# Side-chain substitutions in a nanobody designed against a MoaD/ThiS family protein

The starting design is a 115-residue nanobody that sits with its CDR3 loop across a helix and the neighbouring loop of its target, a MoaD/ThiS family protein from Methanogenium. All structures and binding outcomes described here come from computation, and none has been measured.

Target sequence: MKITIRSFARFREIFGEARTIETTGDAKPKNVLYSLCEDEGCTELLFVPDGTLHPHITVMLNGKRLSARETEETTLTAGDVLVIYPPVSGG

Starting design: QVQLVESGGGLVQAGGSLRLSCAASGFTGPIFLMAWYRQAPGKEREWVAAIKVKNGKTKYADSVKGRFTISRDNAKNTVYLQMNSLKPEDTAVYYCYVISYSDYWGQGTQVTVSA

A model of the two together, with the target as the first chain:
């Protein structure tokens, strides 16, 4: 199935504004993003060594912001759109 | 169907060694990362070590650096954890963990390190 990833701010410069990824039918948002990073050779940009997303990276699915747990547990469907952007300063 | 089969756990005295294995099968998509986690009684599951499939790069938790080595047999989709200089604090159930387009966990293998 095909998933679209839209990237904002500095992520747009690395991944491009939009990219389509072909996945298996059981794909989760976190895992699709892992695949994107493997393709660009930059897993450390989004992921810590244990395979989880860096905290404070924003992930949206079809306009809804996902929690970290939801990025791991939500099953994607064909034509879904993921949006990513980096942490804003506010820590 | 996806299967992760762990082996190599057991009872060992402090200062001893064990080698854990995890054989991965049934994947229809690519494997991106293979890793080990552990969970001691009454504690949260914690990451131990990981190896990236594409480039073989390894990473370790600070508590195991210099004592544990993660490695992989590319031909068999098998990941290993060589555990040396074991301490009682290493006592836990050790879980194989695989990142593909979804996450997969093994059933766990018990490691017990006696003082």
């Amino acid at each position: 199935m095909k998933i679209t990833i839209r990237s904002f701010a500095r992520f747009r410069e690395i991944f491009g504004e939009a990219r389509t990824i072909e996945t298996t039918g059981d794909a989760k948002p976190k895992n699709v993003l892992y695949s994107l990073c493997e393709d660009e050779g930059c897993t450390e940009l989004l992921f810590v060594p244990d395979g989880t997303l860096h905290p404070h990276i924003t992930v949206m699915l079809n306009g809804k912001r996902l929690s970290a747990r939801e990025t791991e547990e939500t099953t994607l469907t064909a034509g879904d759109v993921l949006v990513i952007y980096p942490p804003v300063s506010g820590g | 169907q996806v299967q992760l089969v762990e082996s190599g756990g057991g009872l060992v005295q402090a200062g001893g060694s064990l080698r854990l294995s995890c054989a991965a099968s049934g994947f229809t998509g690519p494997i991106f990362l293979m890793a080990w986690y552990r969970q001691a009684p009454g504690k949260e599951r914690e990451w131990v070590a990981a190896i990236k499939v594409k480039n073989g790069k390894t990473k370790y938790a600070d508590s195991v650096k210099g004592r544990f080595t993660i490695s992989r047999d590319n031909a068999k989709n098998t990941v290993y954890l060589q555990m040396n200089s074991l301490k009682p604090e290493d006592t836990a159930v050790y879980y194989c963990y695989v990142i593909s387009y979804s996450d997969y966990w093994g059933q766990g293998t018990q490691v017990t390190v006696s003082a």

Residues are numbered sequentially along each chain, not by an antibody scheme. CDR3 residues Ile99 to Tyr104 meet the target between Glu22 and Ser35, while Phe32 and Leu33 of CDR1 rest against the target's helix at Tyr34. Lys52 of CDR2 reaches the target's acidic Glu38 and Glu44, and framework residues Tyr37 and Trp47 meet the target's loop at Pro49 and Asp50. Each variant is made from the running best, initially this design, and compared with it.

## 1. Lys52Arg

Lys52 forms salt bridges with the target's Glu38 and Glu44, and both hydrogen-bonds to and lies against its Thr43. With arginine here, the nanobody is predicted to bind far more tightly, and the variant becomes the running best. The partners are unchanged, so the gain probably lies in geometry: a broad guanidinium group may span neighbouring carboxylates better than a lysine amine.

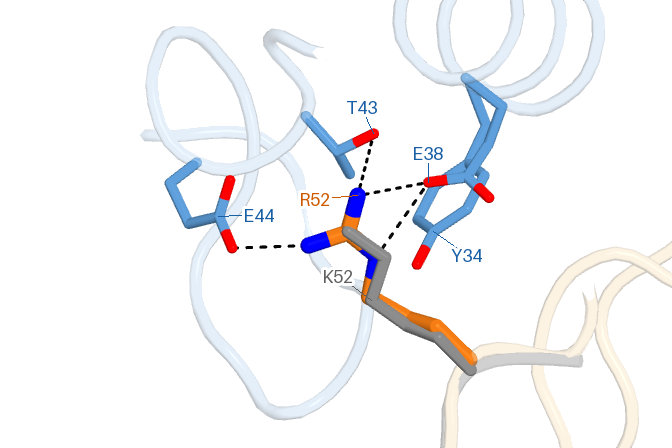
Lys52Arg beside the target's Glu38, Thr43 and Glu44, with the old side chain gray, the new one orange and target residues blue. In every panel, a dashed line is a polar contact in that particular model; only those that persist from model to model count as bonds in the text.

## 2. Ser102Glu + Asp103Glu

In CDR3, Ser102 hydrogen-bonds through its backbone to the target's Asn31, while Asp103 bonds to the same asparagine and pairs with the target's Lys30. The variant ranks far lower and cannot be placed reliably on the target. Longer acidic side chains may disturb this compact polar network, though the pair does not reveal which is responsible.

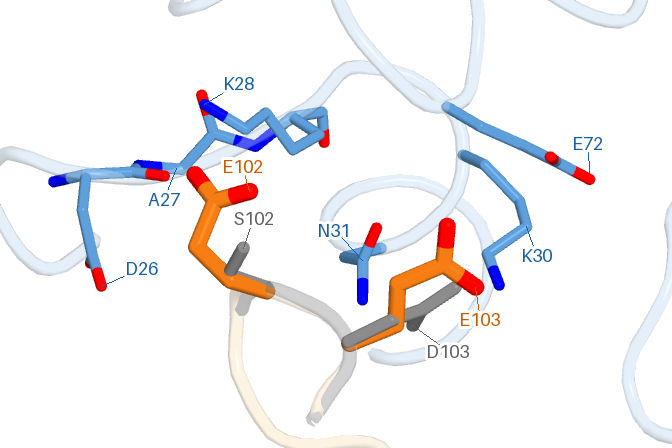
Ser102Glu + Asp103Glu laid onto the earlier pose, near the target's Lys28, Lys30 and Asn31.

## 3. Lys54Arg

Lys54 of CDR2 donates a hydrogen bond to the backbone of the target's Glu38. The substitution is expected to reduce affinity. Arginine keeps that bond, leans on Glu38 and adds a salt bridge to the target's Asp39, but Leu33 loses the target's Tyr34 and Tyr101 loses its Val32. The new ion pair may come at the price of poorer seating elsewhere.

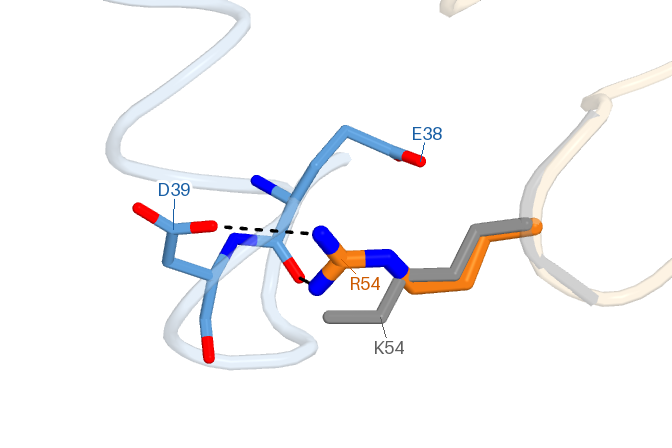
Lys54Arg with the target's Glu38 and Asp39.

## 4. Ser100Lys

Ser100 of CDR3 contacts the target's Asn31 through a backbone hydrogen bond. The lysine variant ranks lower. That bond survives and the long, charged side chain finds no partner, so the contacts leave the decline unexplained.

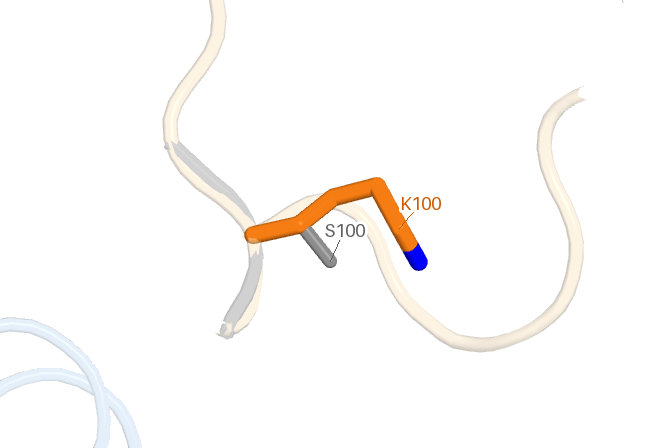
Ser100Lys, with no target residue close enough to be drawn.

## 5. Tyr101Glu

Tyr101 of CDR3 nestles among the target's Thr23, Thr24, Ala27, Val32 and Ser35. It hydrogen-bonds to Ser35 and the Glu22 backbone, and its own backbone bonds to that of the target's Lys28. Glutamate is predicted to be severely damaging. It only grazes the target's Asn31, and the neighbouring Ser102 and Tyr104 lose their hydrogen bonds. A carboxylate seems a poor replacement for the ring in this largely uncharged niche.

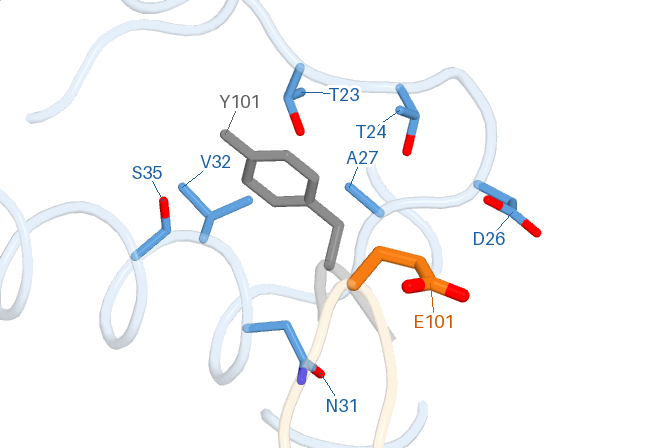
Tyr101Glu among the target's Thr23, Thr24, Ala27, Val32 and Ser35.

## 6. Ile99Tyr

Ile99 of CDR3 fits against the target's Tyr34 and Gly51. Tyrosine is expected to reduce affinity sharply, and no dependable binding arrangement emerges. The space between the target's helix and loop is probably unsuited to a large, rigid ring.

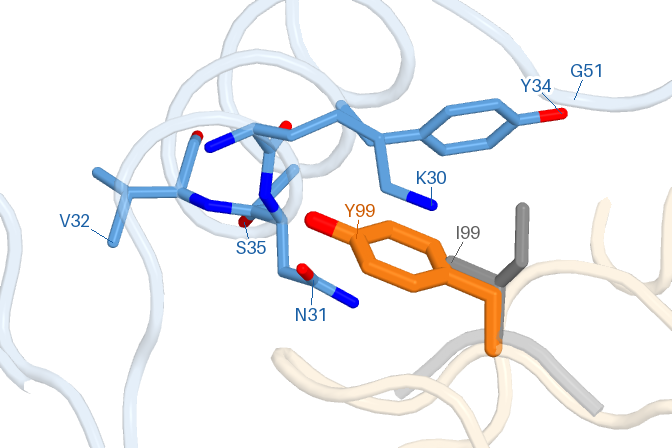
Ile99Tyr laid onto the earlier pose, near the target's Asn31, Tyr34 and Gly51.

## 7. Ile99Asp

Aspartate now replaces the same isoleucine beside the target's Tyr34 and Gly51. This variant ranks far lower, with its position on the target uncertain. Excess bulk cannot explain this result; more likely, burying a charge in place of a hydrocarbon is costly. Together, the substitutions suggest that both shape and nonpolar character matter here.

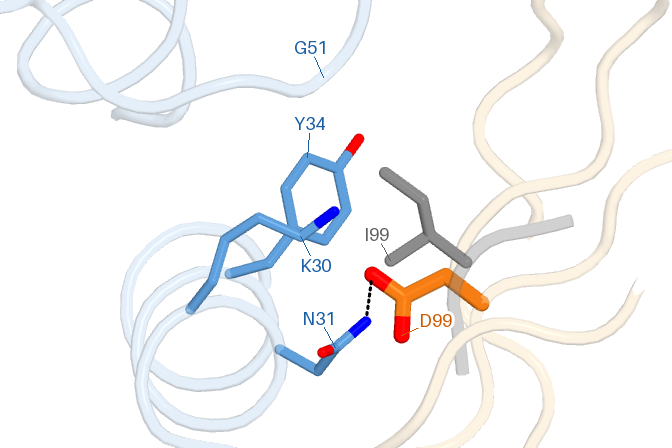
Ile99Asp with the target's Lys30, Asn31, Tyr34 and Gly51.

## 8. Tyr101Phe + Asp103Pro

Tyr101 occupies the niche between the target's Glu22 and Ser35, and Asp103 engages its Lys30 and Asn31. Much weaker binding is predicted, without a trustworthy pose. Phenylalanine lacks the hydrogen-bonding hydroxyl, while proline removes a charge and constrains the loop. Either could be responsible, so the hydroxyl's own value remains unsettled.

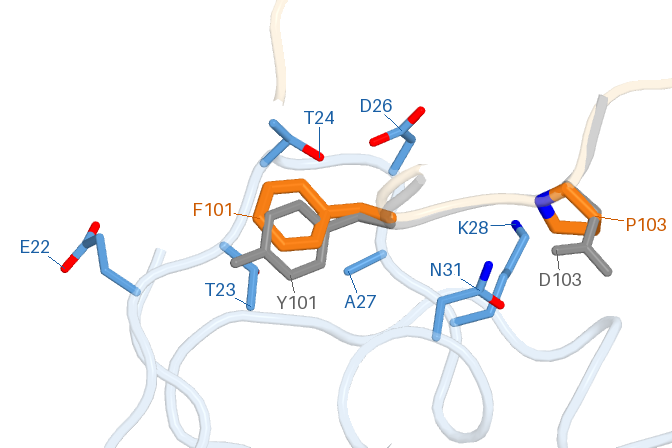
Tyr101Phe + Asp103Pro laid onto the earlier pose, near the target's Glu22, Ala27, Lys28 and Asn31.

## 9. Tyr101Pro

Proline alone replaces the tyrosine whose ring and backbone hold the target's Glu22 to Lys28 stretch. The variant ranks far below the running best. Pro101 merely brushes the target's Asn31 and Ser35, Ser102 and Tyr104 lose their hydrogen bonds, and Leu33 leaves the target's Tyr34. As with glutamate, the loss spreads, suggesting that Tyr101 positions the surrounding loop.

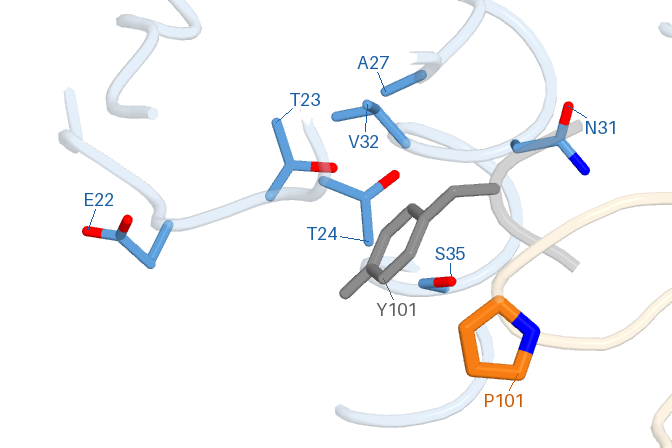
Tyr101Pro with the target's Thr23, Ala27, Asn31 and Ser35.

## 10. Arg52His + Ser100Tyr

Arg52 bridges the target's Glu38 and Glu44, and Ser100 makes a backbone bond to its Asn31. The pair is predicted to be highly damaging. His52 stays against the target's Thr43 and hydrogen-bonds to its Tyr34 but forms neither salt bridge, while Tyr100 keeps only the backbone bond. Elsewhere, Lys59 picks up the target's Glu44 and Ser102 its Asp26, while Tyr101 loses its Val32. A short, mostly neutral histidine plausibly serves the acidic patch poorly, but Tyr100 may share the cost.

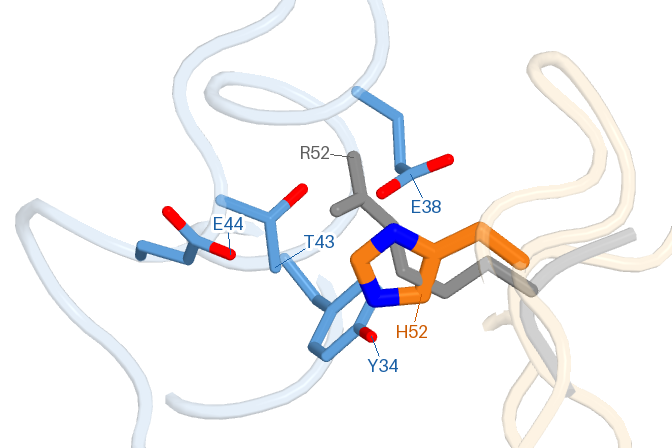
Arg52His with the target's Tyr34, Glu38, Thr43 and Glu44.

## 11. Lys54Arg + Tyr104Glu

Lys54 bonds to the target's Glu38 backbone, and Tyr104 of CDR3 hydrogen-bonds to its Asp26. The variant ranks much lower, and its placement is unreliable. Lys54Arg alone costs less, which implicates Tyr104Glu, perhaps through repulsion between the new carboxylate and the target's Asp26.

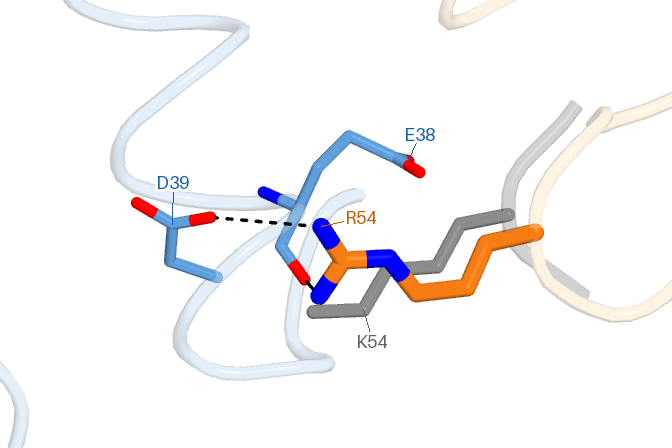
Lys54Arg with the target's Glu38 and Asp39.

## 12. Arg52Lys + Ser102Gly

Arg52, the partner of the target's Glu38 and Glu44, returns to lysine, and Ser102, backbone-bonded to the target's Asn31, loses its side chain. The nanobody is predicted to bind far more weakly and has no well-defined pose. Undoing the first substitution probably explains much of this, although glycine may also loosen CDR3.

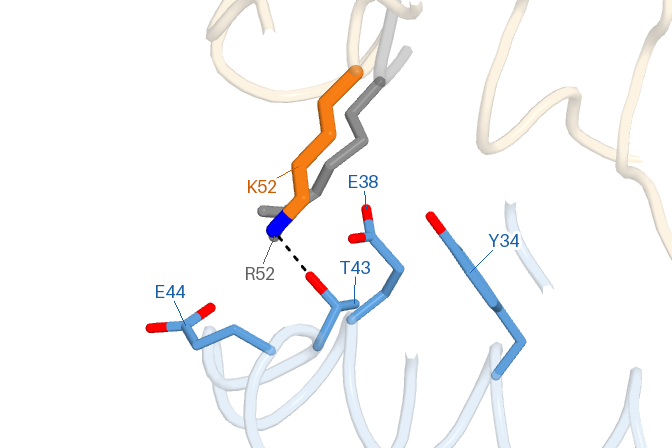
Arg52Lys with the target's Tyr34, Glu38, Thr43 and Glu44.

## 13. Arg52His + Tyr104Glu

These substitutions replace the residues holding the target's Glu38 and Glu44 on one side and its Asp26 on the other. Affinity is expected to fall steeply, and the complex cannot be modelled with confidence. Both changes make the binder less positive opposite acidic residues, a plausible cause, though neither is tested alone.

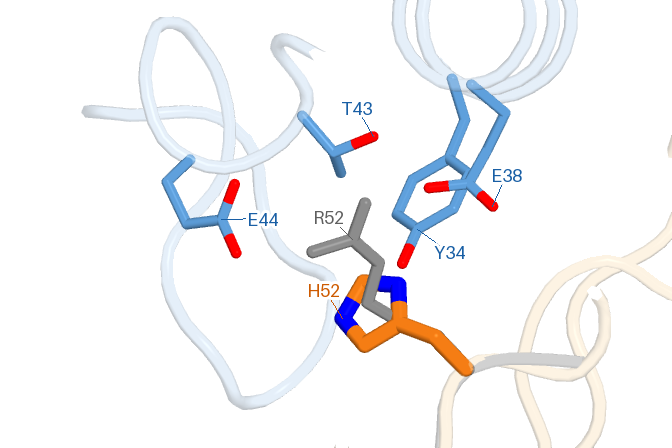
Arg52His laid onto the earlier pose, near the target's Glu38, Thr43 and Glu44.

## 14. Asp103Glu

Asp103 makes a salt bridge to the target's Lys30 and a hydrogen bond to its Asn31. Lengthening it by one methylene group ranks far lower and leaves the pose in doubt. Since charge is preserved, the carboxylate's exact reach appears to matter. This substitution could by itself account for the result of variant 2.

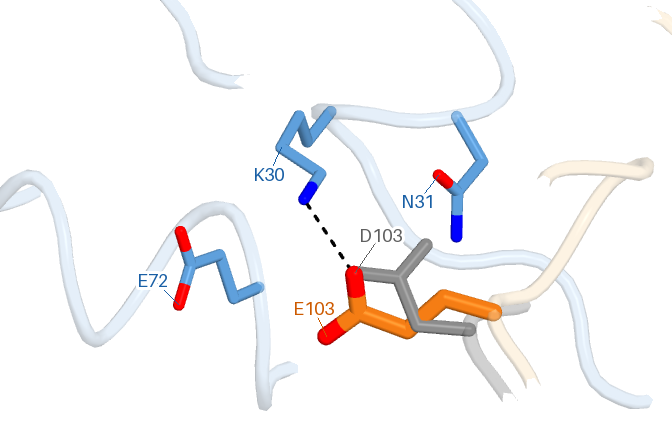
Asp103Glu near the target's Lys30, Asn31 and Glu72.

## 15. Leu33Phe + Ser102Asn

Leu33 of CDR1 lies against the target's Tyr34, and Ser102 offers only its backbone bond to the target's Asn31. The pair is predicted to be advantageous and joins Arg52 in the running best. Phe33 retains Tyr34 and extends to the target's Asp50 and Gly51. Asn102 keeps the Asn31 bond, adds one to the target's Asp26 backbone and rests on its Lys28. Each seems to extend the interface without sacrificing an existing contact, but their contributions cannot be separated.

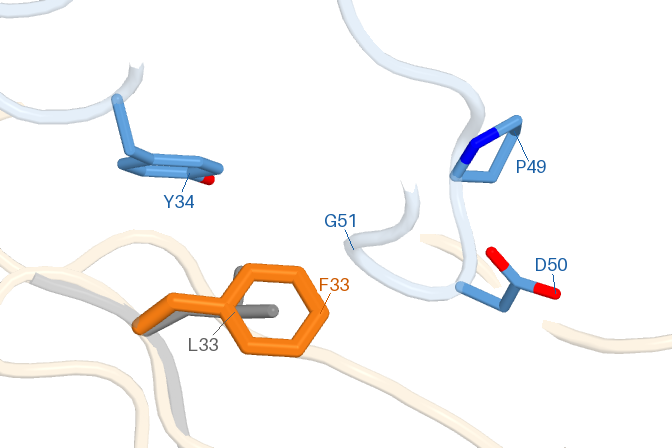
Leu33Phe with the target's Tyr34, Pro49, Asp50 and Gly51.

## 16. Ala50Leu

Ala50 of CDR2 lies just within reach of the target's Pro49. With leucine, the design ranks far lower and yields no convincing pose. Light contact need not mean spare room: the larger side chain may crowd that proline or the nanobody's own neighbouring residues.

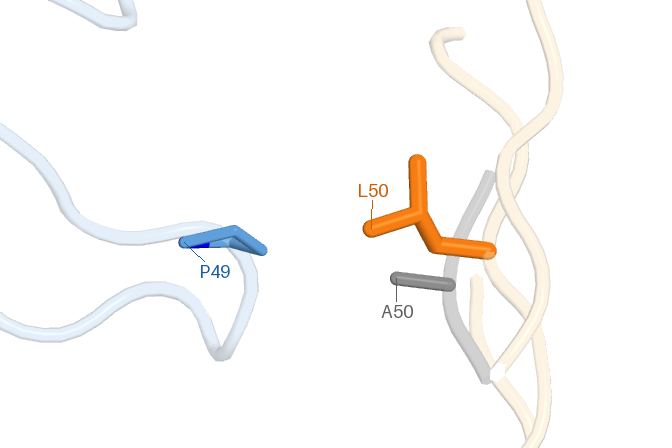
Ala50Leu beside the target's Pro49.

## 17. Tyr104Arg

Tyr104 hydrogen-bonds to the target's Asp26. The arginine variant is predicted to bind more weakly. It forms a salt bridge with Asp26, but Tyr101 loses the target's Val32 and Asn102 loses its backbone bond to the target's Asn31. Complementary charge apparently does not make up for a shift in CDR3, which the tyrosine may help to steady.

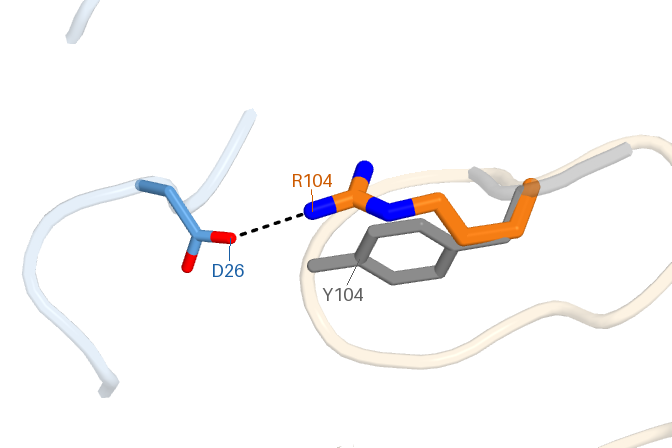
Tyr104Arg with the target's Asp26.

## 18. Arg52Leu + Lys54Arg

Arg52 engages the target's Glu38, Thr43 and Glu44, while Lys54 bonds to the Glu38 backbone. The variant ranks lower. Leu52 only skims the target's Tyr34, Arg54 keeps the backbone bond and lies along Glu38, and Tyr101 loses the target's Val32. The missing salt bridges are a likely cost, but Lys54Arg also ranks lower alone, and the moderate decline suggests that these bridges are not indispensable in this design.

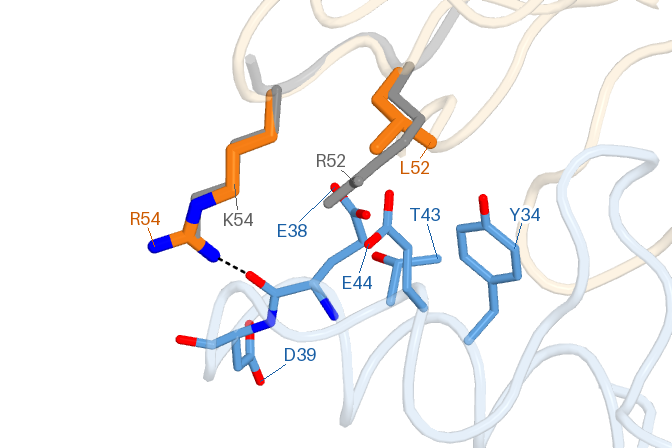
Arg52Leu + Lys54Arg with the target's Tyr34, Glu38, Asp39, Thr43 and Glu44.

## 19. Lys59Arg + Ile99His

Lys59 of CDR2 rests on the target's Pro49, and Ile99 on its Tyr34 and Gly51. Together, the substitutions are expected to reduce affinity greatly. Arg59 retains Pro49, but His99 keeps only Tyr34. Phe33 also loses the target's Asp50, Arg52 its packing against Thr43, and Tyr97 a hydrogen bond to the target's Lys30. Given the other results at position 99, the polar ring is the likelier cause, although it is not isolated.

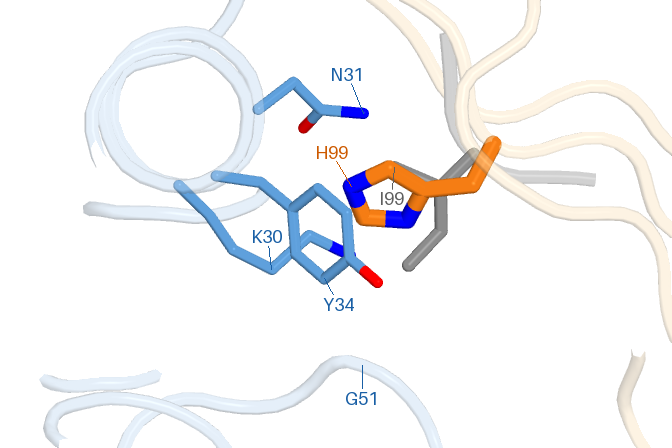
Ile99His with the target's Lys30, Asn31, Tyr34 and Gly51.

## The resulting design and what the target favors

The best design overall is variant 15, carrying Leu33Phe + Lys52Arg + Ser102Asn. It ranks far higher than the start, and its interface is predicted with confidence.

Final design: QVQLVESGGGLVQAGGSLRLSCAASGFTGPIFFMAWYRQAPGKEREWVAAIRVKNGKTKYADSVKGRFTISRDNAKNTVYLQMNSLKPEDTAVYYCYVISYNDYWGQGTQVTVSA

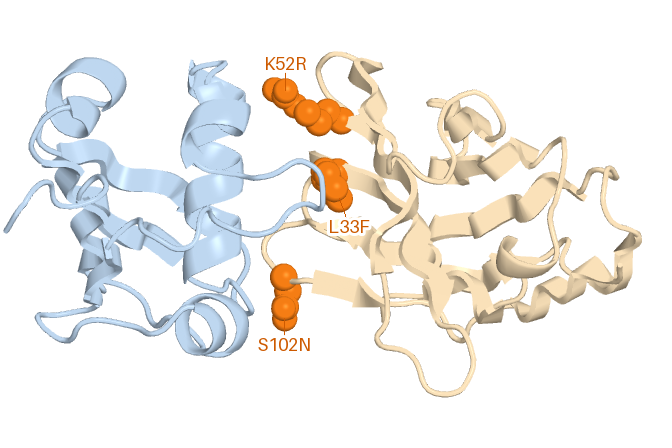
The final complex, with the target pale blue, the nanobody pale orange and side chains that differ from the start as orange spheres.

The predictions favor an interface built around CDR3: tyrosine at 101 in the niche lined by the target's Thr23, Ala27 and Ser35, compact nonpolar isoleucine at 99 against its Tyr34 and Gly51, and short acidic aspartate at 103 for its Lys30 and Asn31. Arginine at 52 suits the target's Glu38 and Glu44 patch. Aromatic phenylalanine at 33 and neutral, polar asparagine at 102 are favored as a pair.

The predictions argue against rings or charge at 99, glutamate or proline at 101, extra length at 103 and added bulk at 50. They also favor keeping Ser100, Lys54 and Tyr104. At the last two positions, arginine can gain a salt bridge yet ranks lower, so a new contact appears worthwhile only if the packing around the target's Asn31, Val32 and Tyr34 is preserved.